# Reshaping a minibinder against a DUF4926 domain-containing protein

Our target was a DUF4926 domain-containing protein from Cyanophyceae.

Target sequence: MNNPQLCDVIELLVDIAVSGLRVGDCLGQCAERNRGAIVEQHSDRAYEVEFTNETGETKALVVLSPEQFMVVWQSATEAWVPITERIAAMIRVLPEERQEEVLSFARSLYQAPV

Starting binder: DEEEEDEETRERIRRRIREYEREFRRLLRRLVMRGWEEDEEGRELMQRFIRAFRRLRSASPEEYYEARREFFRAWFRIIFVAFPQ

Predicted structure:
């Protein structure tokens, strides 16, 4: 079971704008800019996540639904979520057509040289 | 009425801090078991983490959100350094 908990680190799956400022950059491949910590849970549908910049200032404090992020580090296990589980979480929110595209790509990697 | 509302706010904050303390102590124990106290950089990060938690634990309601921010900043830094991907 992969329910988000307090003190978990999450990564955004969607771009978020707060007062016109973009919080993350899901297309930019810089995972650190898309990560924040769960500081509060209002319900099983609403999690408050704090994002900070490199100087430690709050970049944003945003309420997110579970579909908008994935947990990447769990406080309960004190471990990063394995990459296969993170990939599965990302796929789960995709339409079936995009899931098929991911499967096709994965098959191509099976044939690729290491 | 203000007294009652202030007490409810203080109790909510205390309850949340107890939840953070549980996670803080578990992580700190893990770092000590990995020998972080033996290295100067590890000791410095641990001391900042501990100091941030102590500030959070003793924070007034007016200080709470800033103390929480500093605590999670220290938390995030520990995770990034201590648990490389």
């Amino acid at each position: 079971m992969n329910n988000p908990q307090l003190c978990d680190v999450i990564e955004l799956l969607v771009d978020i704008a707060v007062s016109g400022l973009r919080v993350g950059d899901c297309l930019g491949q810089c995972a650190e800019r898309n990560r924040g910590a769960i500081v509060e849970q209002h319900s099983d549908r609403a999690y408050e996540v704090e994002f900070t910049n490199e100087t430690g200032e709050t970049k944003a404090l945003v309420v997110l639904s579970p579909e908008q992020f994935m947990v990447v580090w769990q406080s309960a296990t004190e471990a990063w979520v394995p990459i296969t589980e993170r990939i599965a979480a990302m796929i789960r929110v995709l339409p079936e057509e995009r899931q098929e595209e991911v499967l096709s790509f994965a098959r191509s990697l099976y044939q690729a040289p290491v | 009425d203000e007294e009652e509302e202030d007490e409810e706010t203080r109790e909510r904050i205390r309850r949340r801090i107890r939840e953070y303390e549980r996670e803080f102590r578990r992580l700190l124990r893990r770092l000590v078991m990995r020998g972080w106290e033996e290295d100067e950089e590890g000791r410095e990060l641990m001391q900042r983490f501990i100091r941030a938690f102590r500030r959070l634990r003793s924070a007034s309601p007016e200080e709470y959100y800033e103390a929480r921010r500093e605590f999670f900043r220290a938390w995030f830094r520990i995770i990034f350094v201590a648990f490389p991907q």

Every structure and outcome here came from computed predictions of the interface, and no affinity was measured.

## Around the target's G56, V39 and E40

Let's begin with R73Y, in the binder's helix 3. The arginine rested against target G56 and hydrogen-bonded to the T55 backbone. The mutation was predicted to be neutral, so the starting design remained our baseline. Tyrosine lay along target E54, T55 and G56 and bonded to the E54 backbone instead, apparently an even trade.

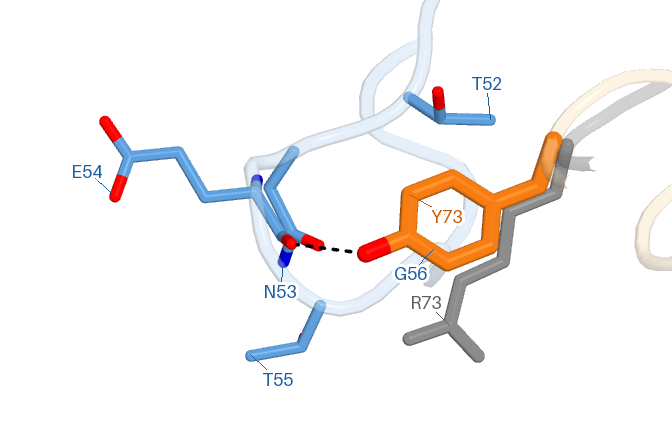
R73Y beside target E54, T55 and G56, with the old side chain gray, the new one orange and target residues blue. Throughout, dashed lines are the polar contacts of just the one model drawn; only those that persist from model to model count as bonds in the text.

In the same helix, R68W replaced an arginine that touched target V39. Computed binding went down. The variant could not be placed reliably, so we can only guess that a bulky, uncharged ring suited this acidic neighborhood less well.

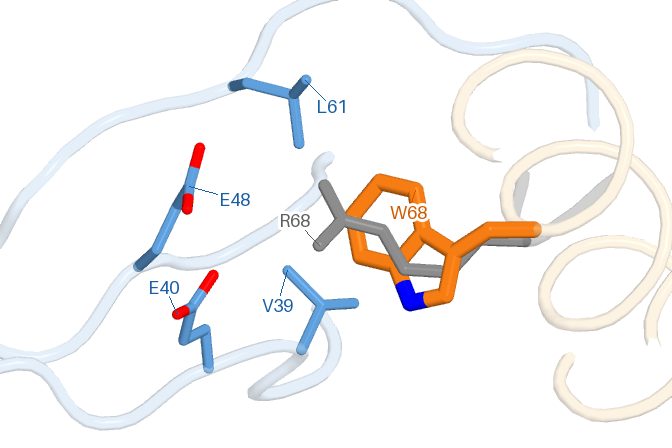
R68W near target V39, E40, E48 and L61.

Over in helix 1, R16L changed an arginine that touched target L6 and formed a salt bridge with E40. Computed binding went up sharply, and this became the baseline. Leucine sat against target E40, while binder R12 took over the salt bridge. Binder Y20 and R26 also settled against target V39 and A76, respectively. Plausibly, the helix gained a snugger fit without giving up charge pairing.

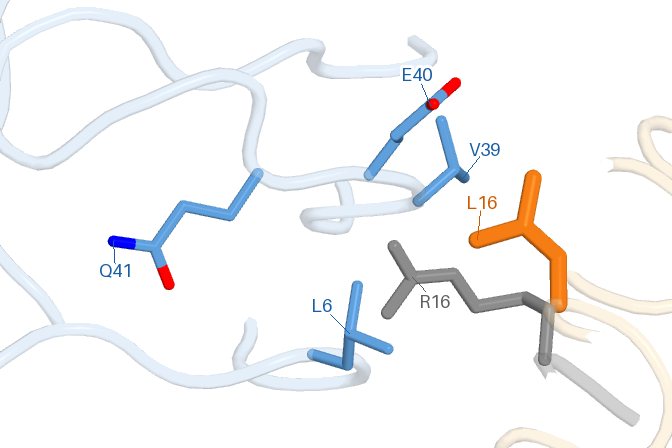
R16L with target L6, V39 and E40.

## The target's C7 and its tryptophans

Next came W75Y+I79V, in helix 3. Binder W75 touched target C7, and binder I79 leaned on target W73 and W80. The pair was predicted to be beneficial and was carried forward. Tyrosine hydrogen-bonded to the target's C7 backbone and W73, while valine still reached both tryptophans. Those hydrogen bonds may explain the gain, but neither mutation was tested alone.

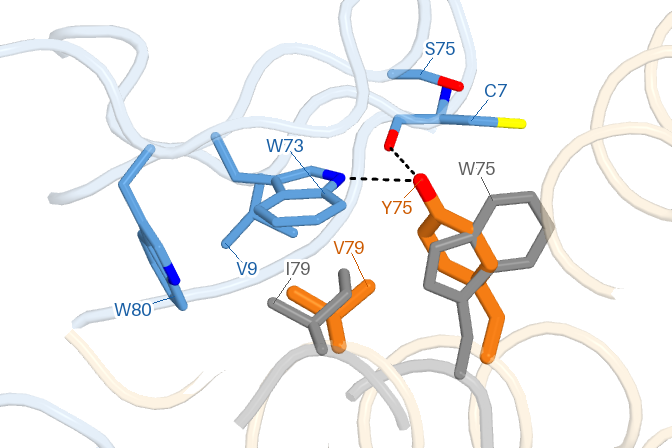
W75Y+I79V against target C7, W73 and W80.

R73L+Y75L+V79I revisited both positions and also replaced the arginine against target G56. Here computed binding fell steeply. Binder L73 and I79 kept their predecessors' contacts, but L75 only grazed target C7, and the tyrosine's hydrogen bonds were gone. Losing the aromatic side chain seemed the likeliest cause, though the mutations could not be separated.

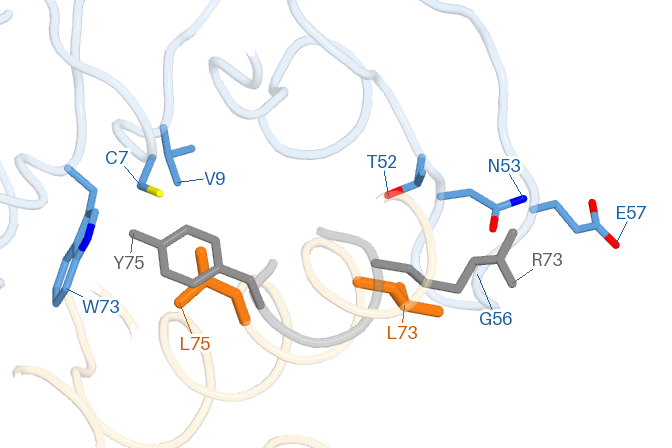
R73L and Y75L with target G56, C7 and W73.

Now consider R12N+E23Y+V79M. Binder R12 paired with target E40, binder E23 touched target C7 and hydrogen-bonded to S75, and the valine met the tryptophans. This variant was predicted to be strongly deleterious. Asparagine offered E40 only a hydrogen bond, tyrosine touched target L6, C7 and S75 without the S75 bond, and methionine added target V9. Binder R69 also lost its salt bridge to target E50. Extra packing apparently did not repay the polar losses.

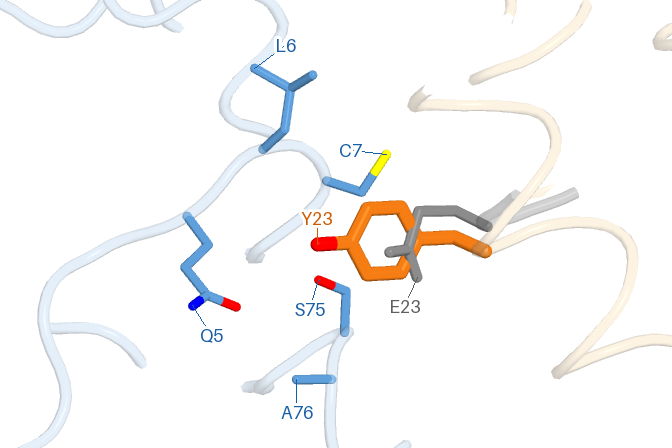
E23Y beside target L6, C7 and S75.

## The target's strands and their charged residues

Y20W+R68V+V79E altered both helices. The tyrosine had bonded to the target's V39 backbone, the arginine had touched V39 and paired with target E48, and the valine had faced the tryptophans. Computed binding dropped a long way, and no dependable pose emerged. A carboxylate against aromatic rings could have been costly, as could the loss of the arginine's charge.

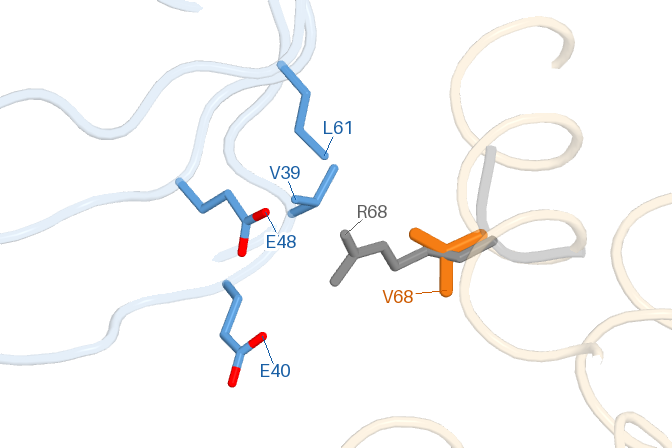
R68V, overlaid on the baseline pose, near target V39, E40 and E48.

R68Q+F76K+F83K changed that arginine again, along with two phenylalanines. Binder F76 lay on target V9 and R35, while binder F83, in the loop after helix 3, touched target W73 and bonded through its backbone to W80. The combination was predicted to be very harmful. Its placement was uncertain, but lysines were probably poor substitutes on these largely nonpolar surfaces, especially beside the positive R35.

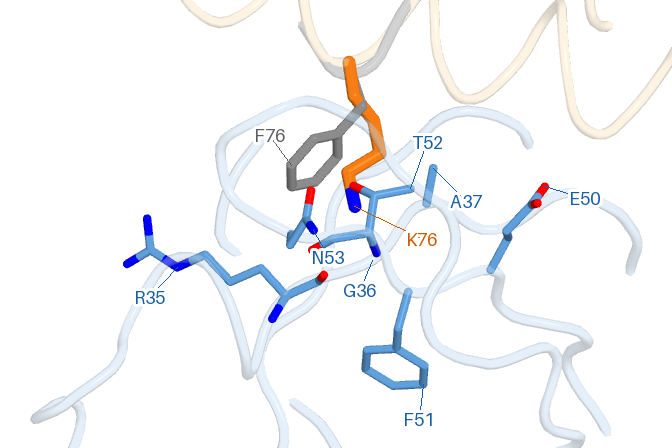
F76K, overlaid on the baseline pose, near target R35, G36 and T52.

What about E23M+L27A+R69K? The glutamate bonded to target S75, the leucine in helix 1 touched target E78, and the arginine paired with target E50. Computed binding declined. Methionine kept target C7 but lost the S75 bond, alanine kept only a backbone hydrogen bond to E78, and lysine touched E50 without a salt bridge. These losses together may have outweighed the contacts gained elsewhere.

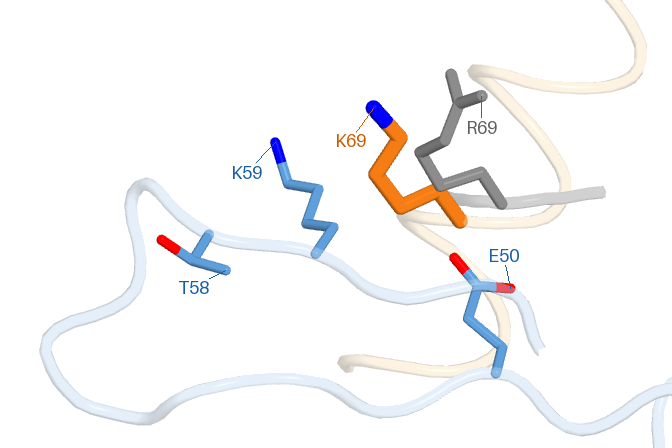
R69K with target E50, T58 and K59.

## The binder's helix 3 and the loop beyond it

F83M changed only the phenylalanine against target W73. On its own, it was predicted to be highly deleterious. Methionine preserved both that contact and the backbone bond to target W80, so the contacts did not explain the result. Perhaps a flat, rigid ring fitted the tryptophan in a way a flexible chain could not.

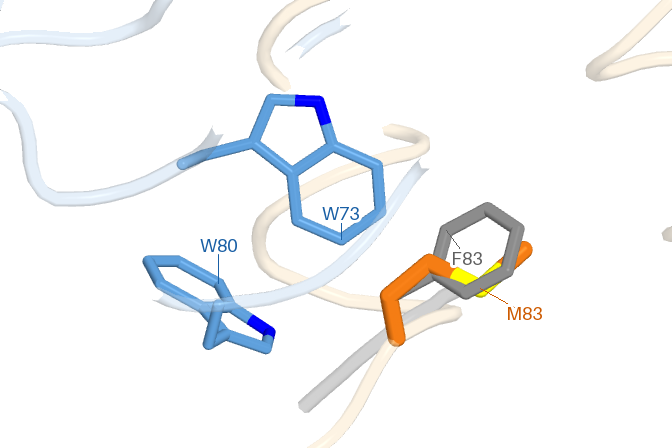
F83M beside target W73 and W80.

V79A+F80M+F83M combined that mutation with changes to the valine on the tryptophans and to binder F80, which touched target E32 and W80. Computed binding ended far below the baseline. Alanine lost target W80, and binder M83 lost target W73, while M80 shifted onto target V9 and both tryptophans. That rearrangement apparently could not replace the original hydrophobic cluster.

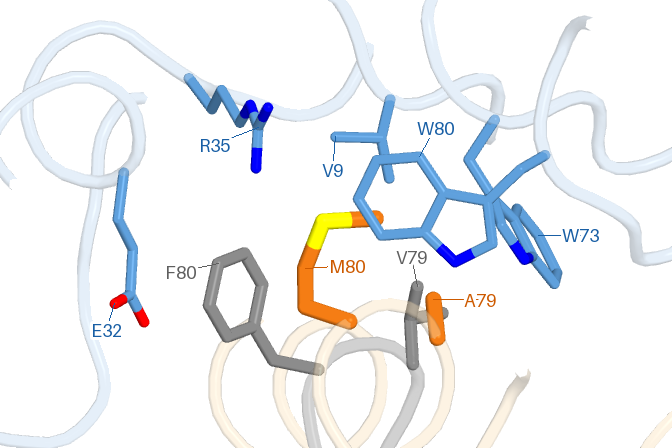
F80M and V79A among target V9, E32, W73 and W80.

With R77K, we come to a helix 3 arginine that merely brushed target E54. The swap was predicted to be harmless, and the baseline stayed as it was. Lysine found no lasting partner, suggesting that this position contributed little to the interface.

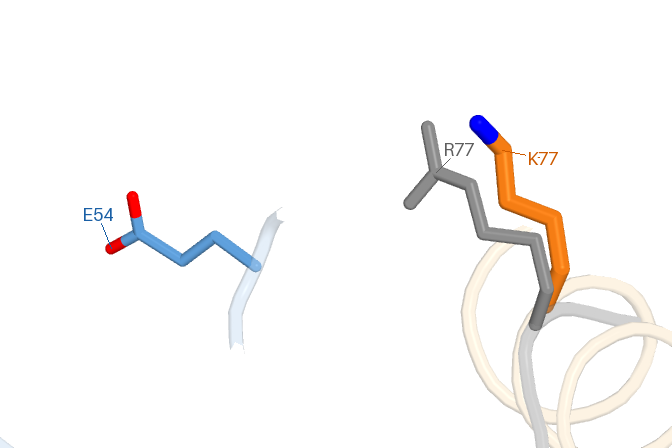
R77K near target E54.

## The target's E78, V39 and their surroundings

In R26L+L27M+V79T, the original arginine and leucine both touched target E78, with the arginine also bonding to the S75 backbone. The valine sat on the tryptophans. Computed binding went down heavily, leaving no trustworthy pose to inspect. Losing the arginine's hydrogen bond or bringing a hydroxyl into the hydrophobic cluster could each have contributed.

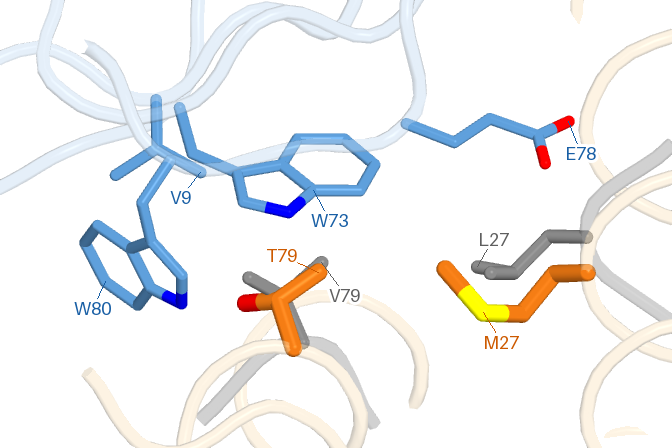
V79T and L27M, overlaid on the baseline pose, with target W73, E78 and W80.

F72Y+R73K changed neighbors in helix 3: the phenylalanine covered target C7, A37 and V39, and the arginine touched target G56. The pair was predicted to be harmful. Both new residues kept those contacts, and tyrosine added a hydrogen bond to the target's I38 backbone. However, binder R69 lost target E50, and binder Y75 lost its bond to the target's C7 backbone. Accommodating the hydroxyl may have disturbed the wider interface, although the lysine could share the blame.

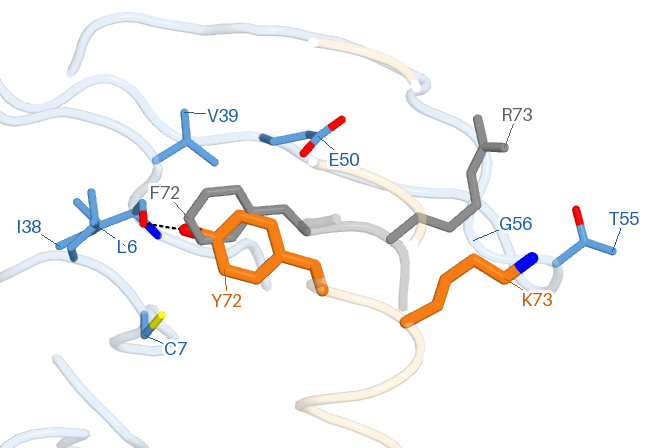
F72Y+R73K with target C7, I38, V39 and G56.

F83Q took us back to the binder's ring against target W73. The result was a large fall in computed binding, with the binder's position unresolved. Taken with F83M, it suggested that this site needed an aromatic ring, since neither a polar nor a nonpolar flexible chain stood in for it.

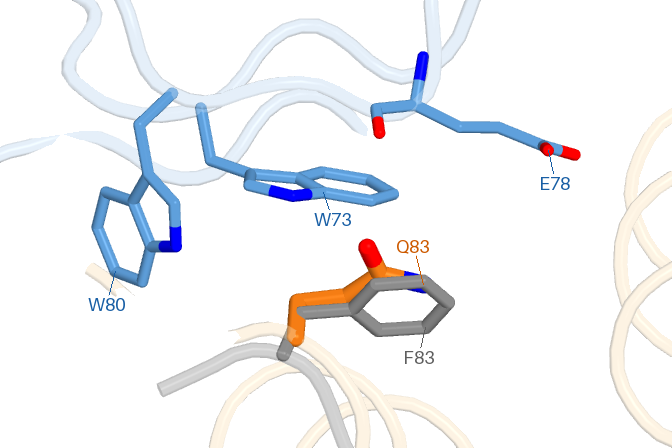
F83Q near target W73, E78 and W80.

Then there was Y20L+R30T+R69S. The tyrosine bonded to the target's V39 backbone, and binder R30 and R69 formed salt bridges with target E78 and E50, respectively. This set was predicted to be helpful and became the baseline. Leucine nestled against target L6, threonine touched and hydrogen-bonded to E78, and serine bonded to target E50 and T58. Short polar side chains may have been less costly to hold in place than arginines, but no single mutation could take the credit.

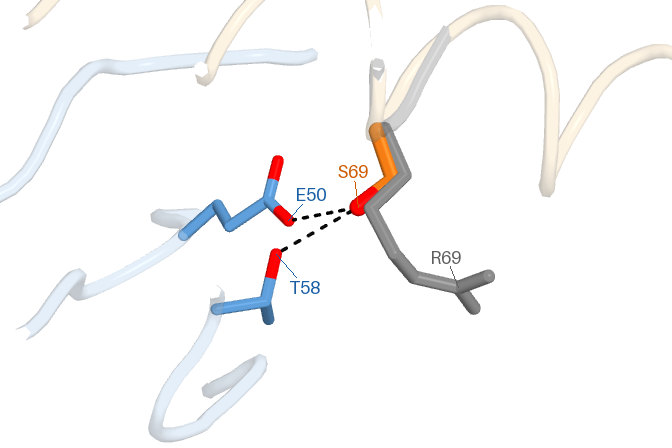
R69S beside target E50 and T58.

## The interface as a whole

The best design carried R16L+Y20L+R30T+R69S+W75Y+I79V. Its computed binding was far above that of the start, and its interface was predicted with confidence.

Final binder: DEEEEDEETRERIRRLIRELEREFRRLLRTLVMRGWEEDEEGRELMQRFIRAFRRLRSASPEEYYEARSEFFRAYFRIVFVAFPQ

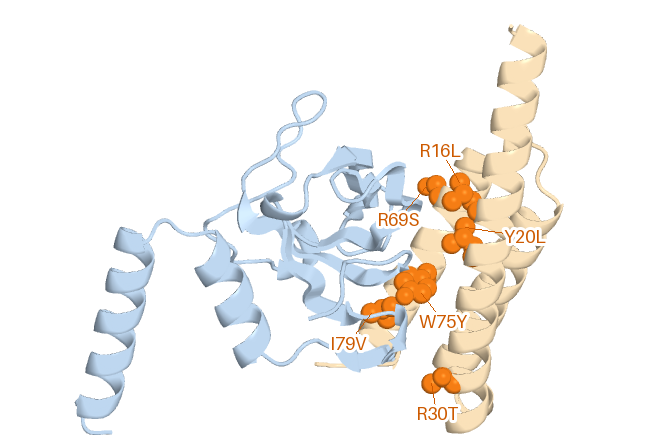
The final complex, with the target pale blue, the binder pale orange and side chains that differ from the start as orange spheres.

So what did this target want? Around its V9, W73 and W80, the predictions favored a hydrophobic cluster of binder V79, F80 and F83, with the clearest evidence for the ring at 83. Binder F72 covered target C7, A37 and V39, binder F76 lay against target R35, and binder Y75 bonded to the target's C7 backbone.

Around that core, the predictions favored binder R12 and R68 facing target E40 and E48, with binder E23 and R26 hydrogen-bonding to target S75. Yet not every target glutamate needed a salt bridge. Leucine was preferred at binder position 16, and L20, T30 and S69 were favored as a group.

The predictions argued against flexible replacements for binder F83 and against tryptophan at 68. With less certainty, because these mutations came in combinations, they also disfavored polar residues at 76 or 79, leucine at 75, tyrosine at 72 and giving up the glutamate at 23.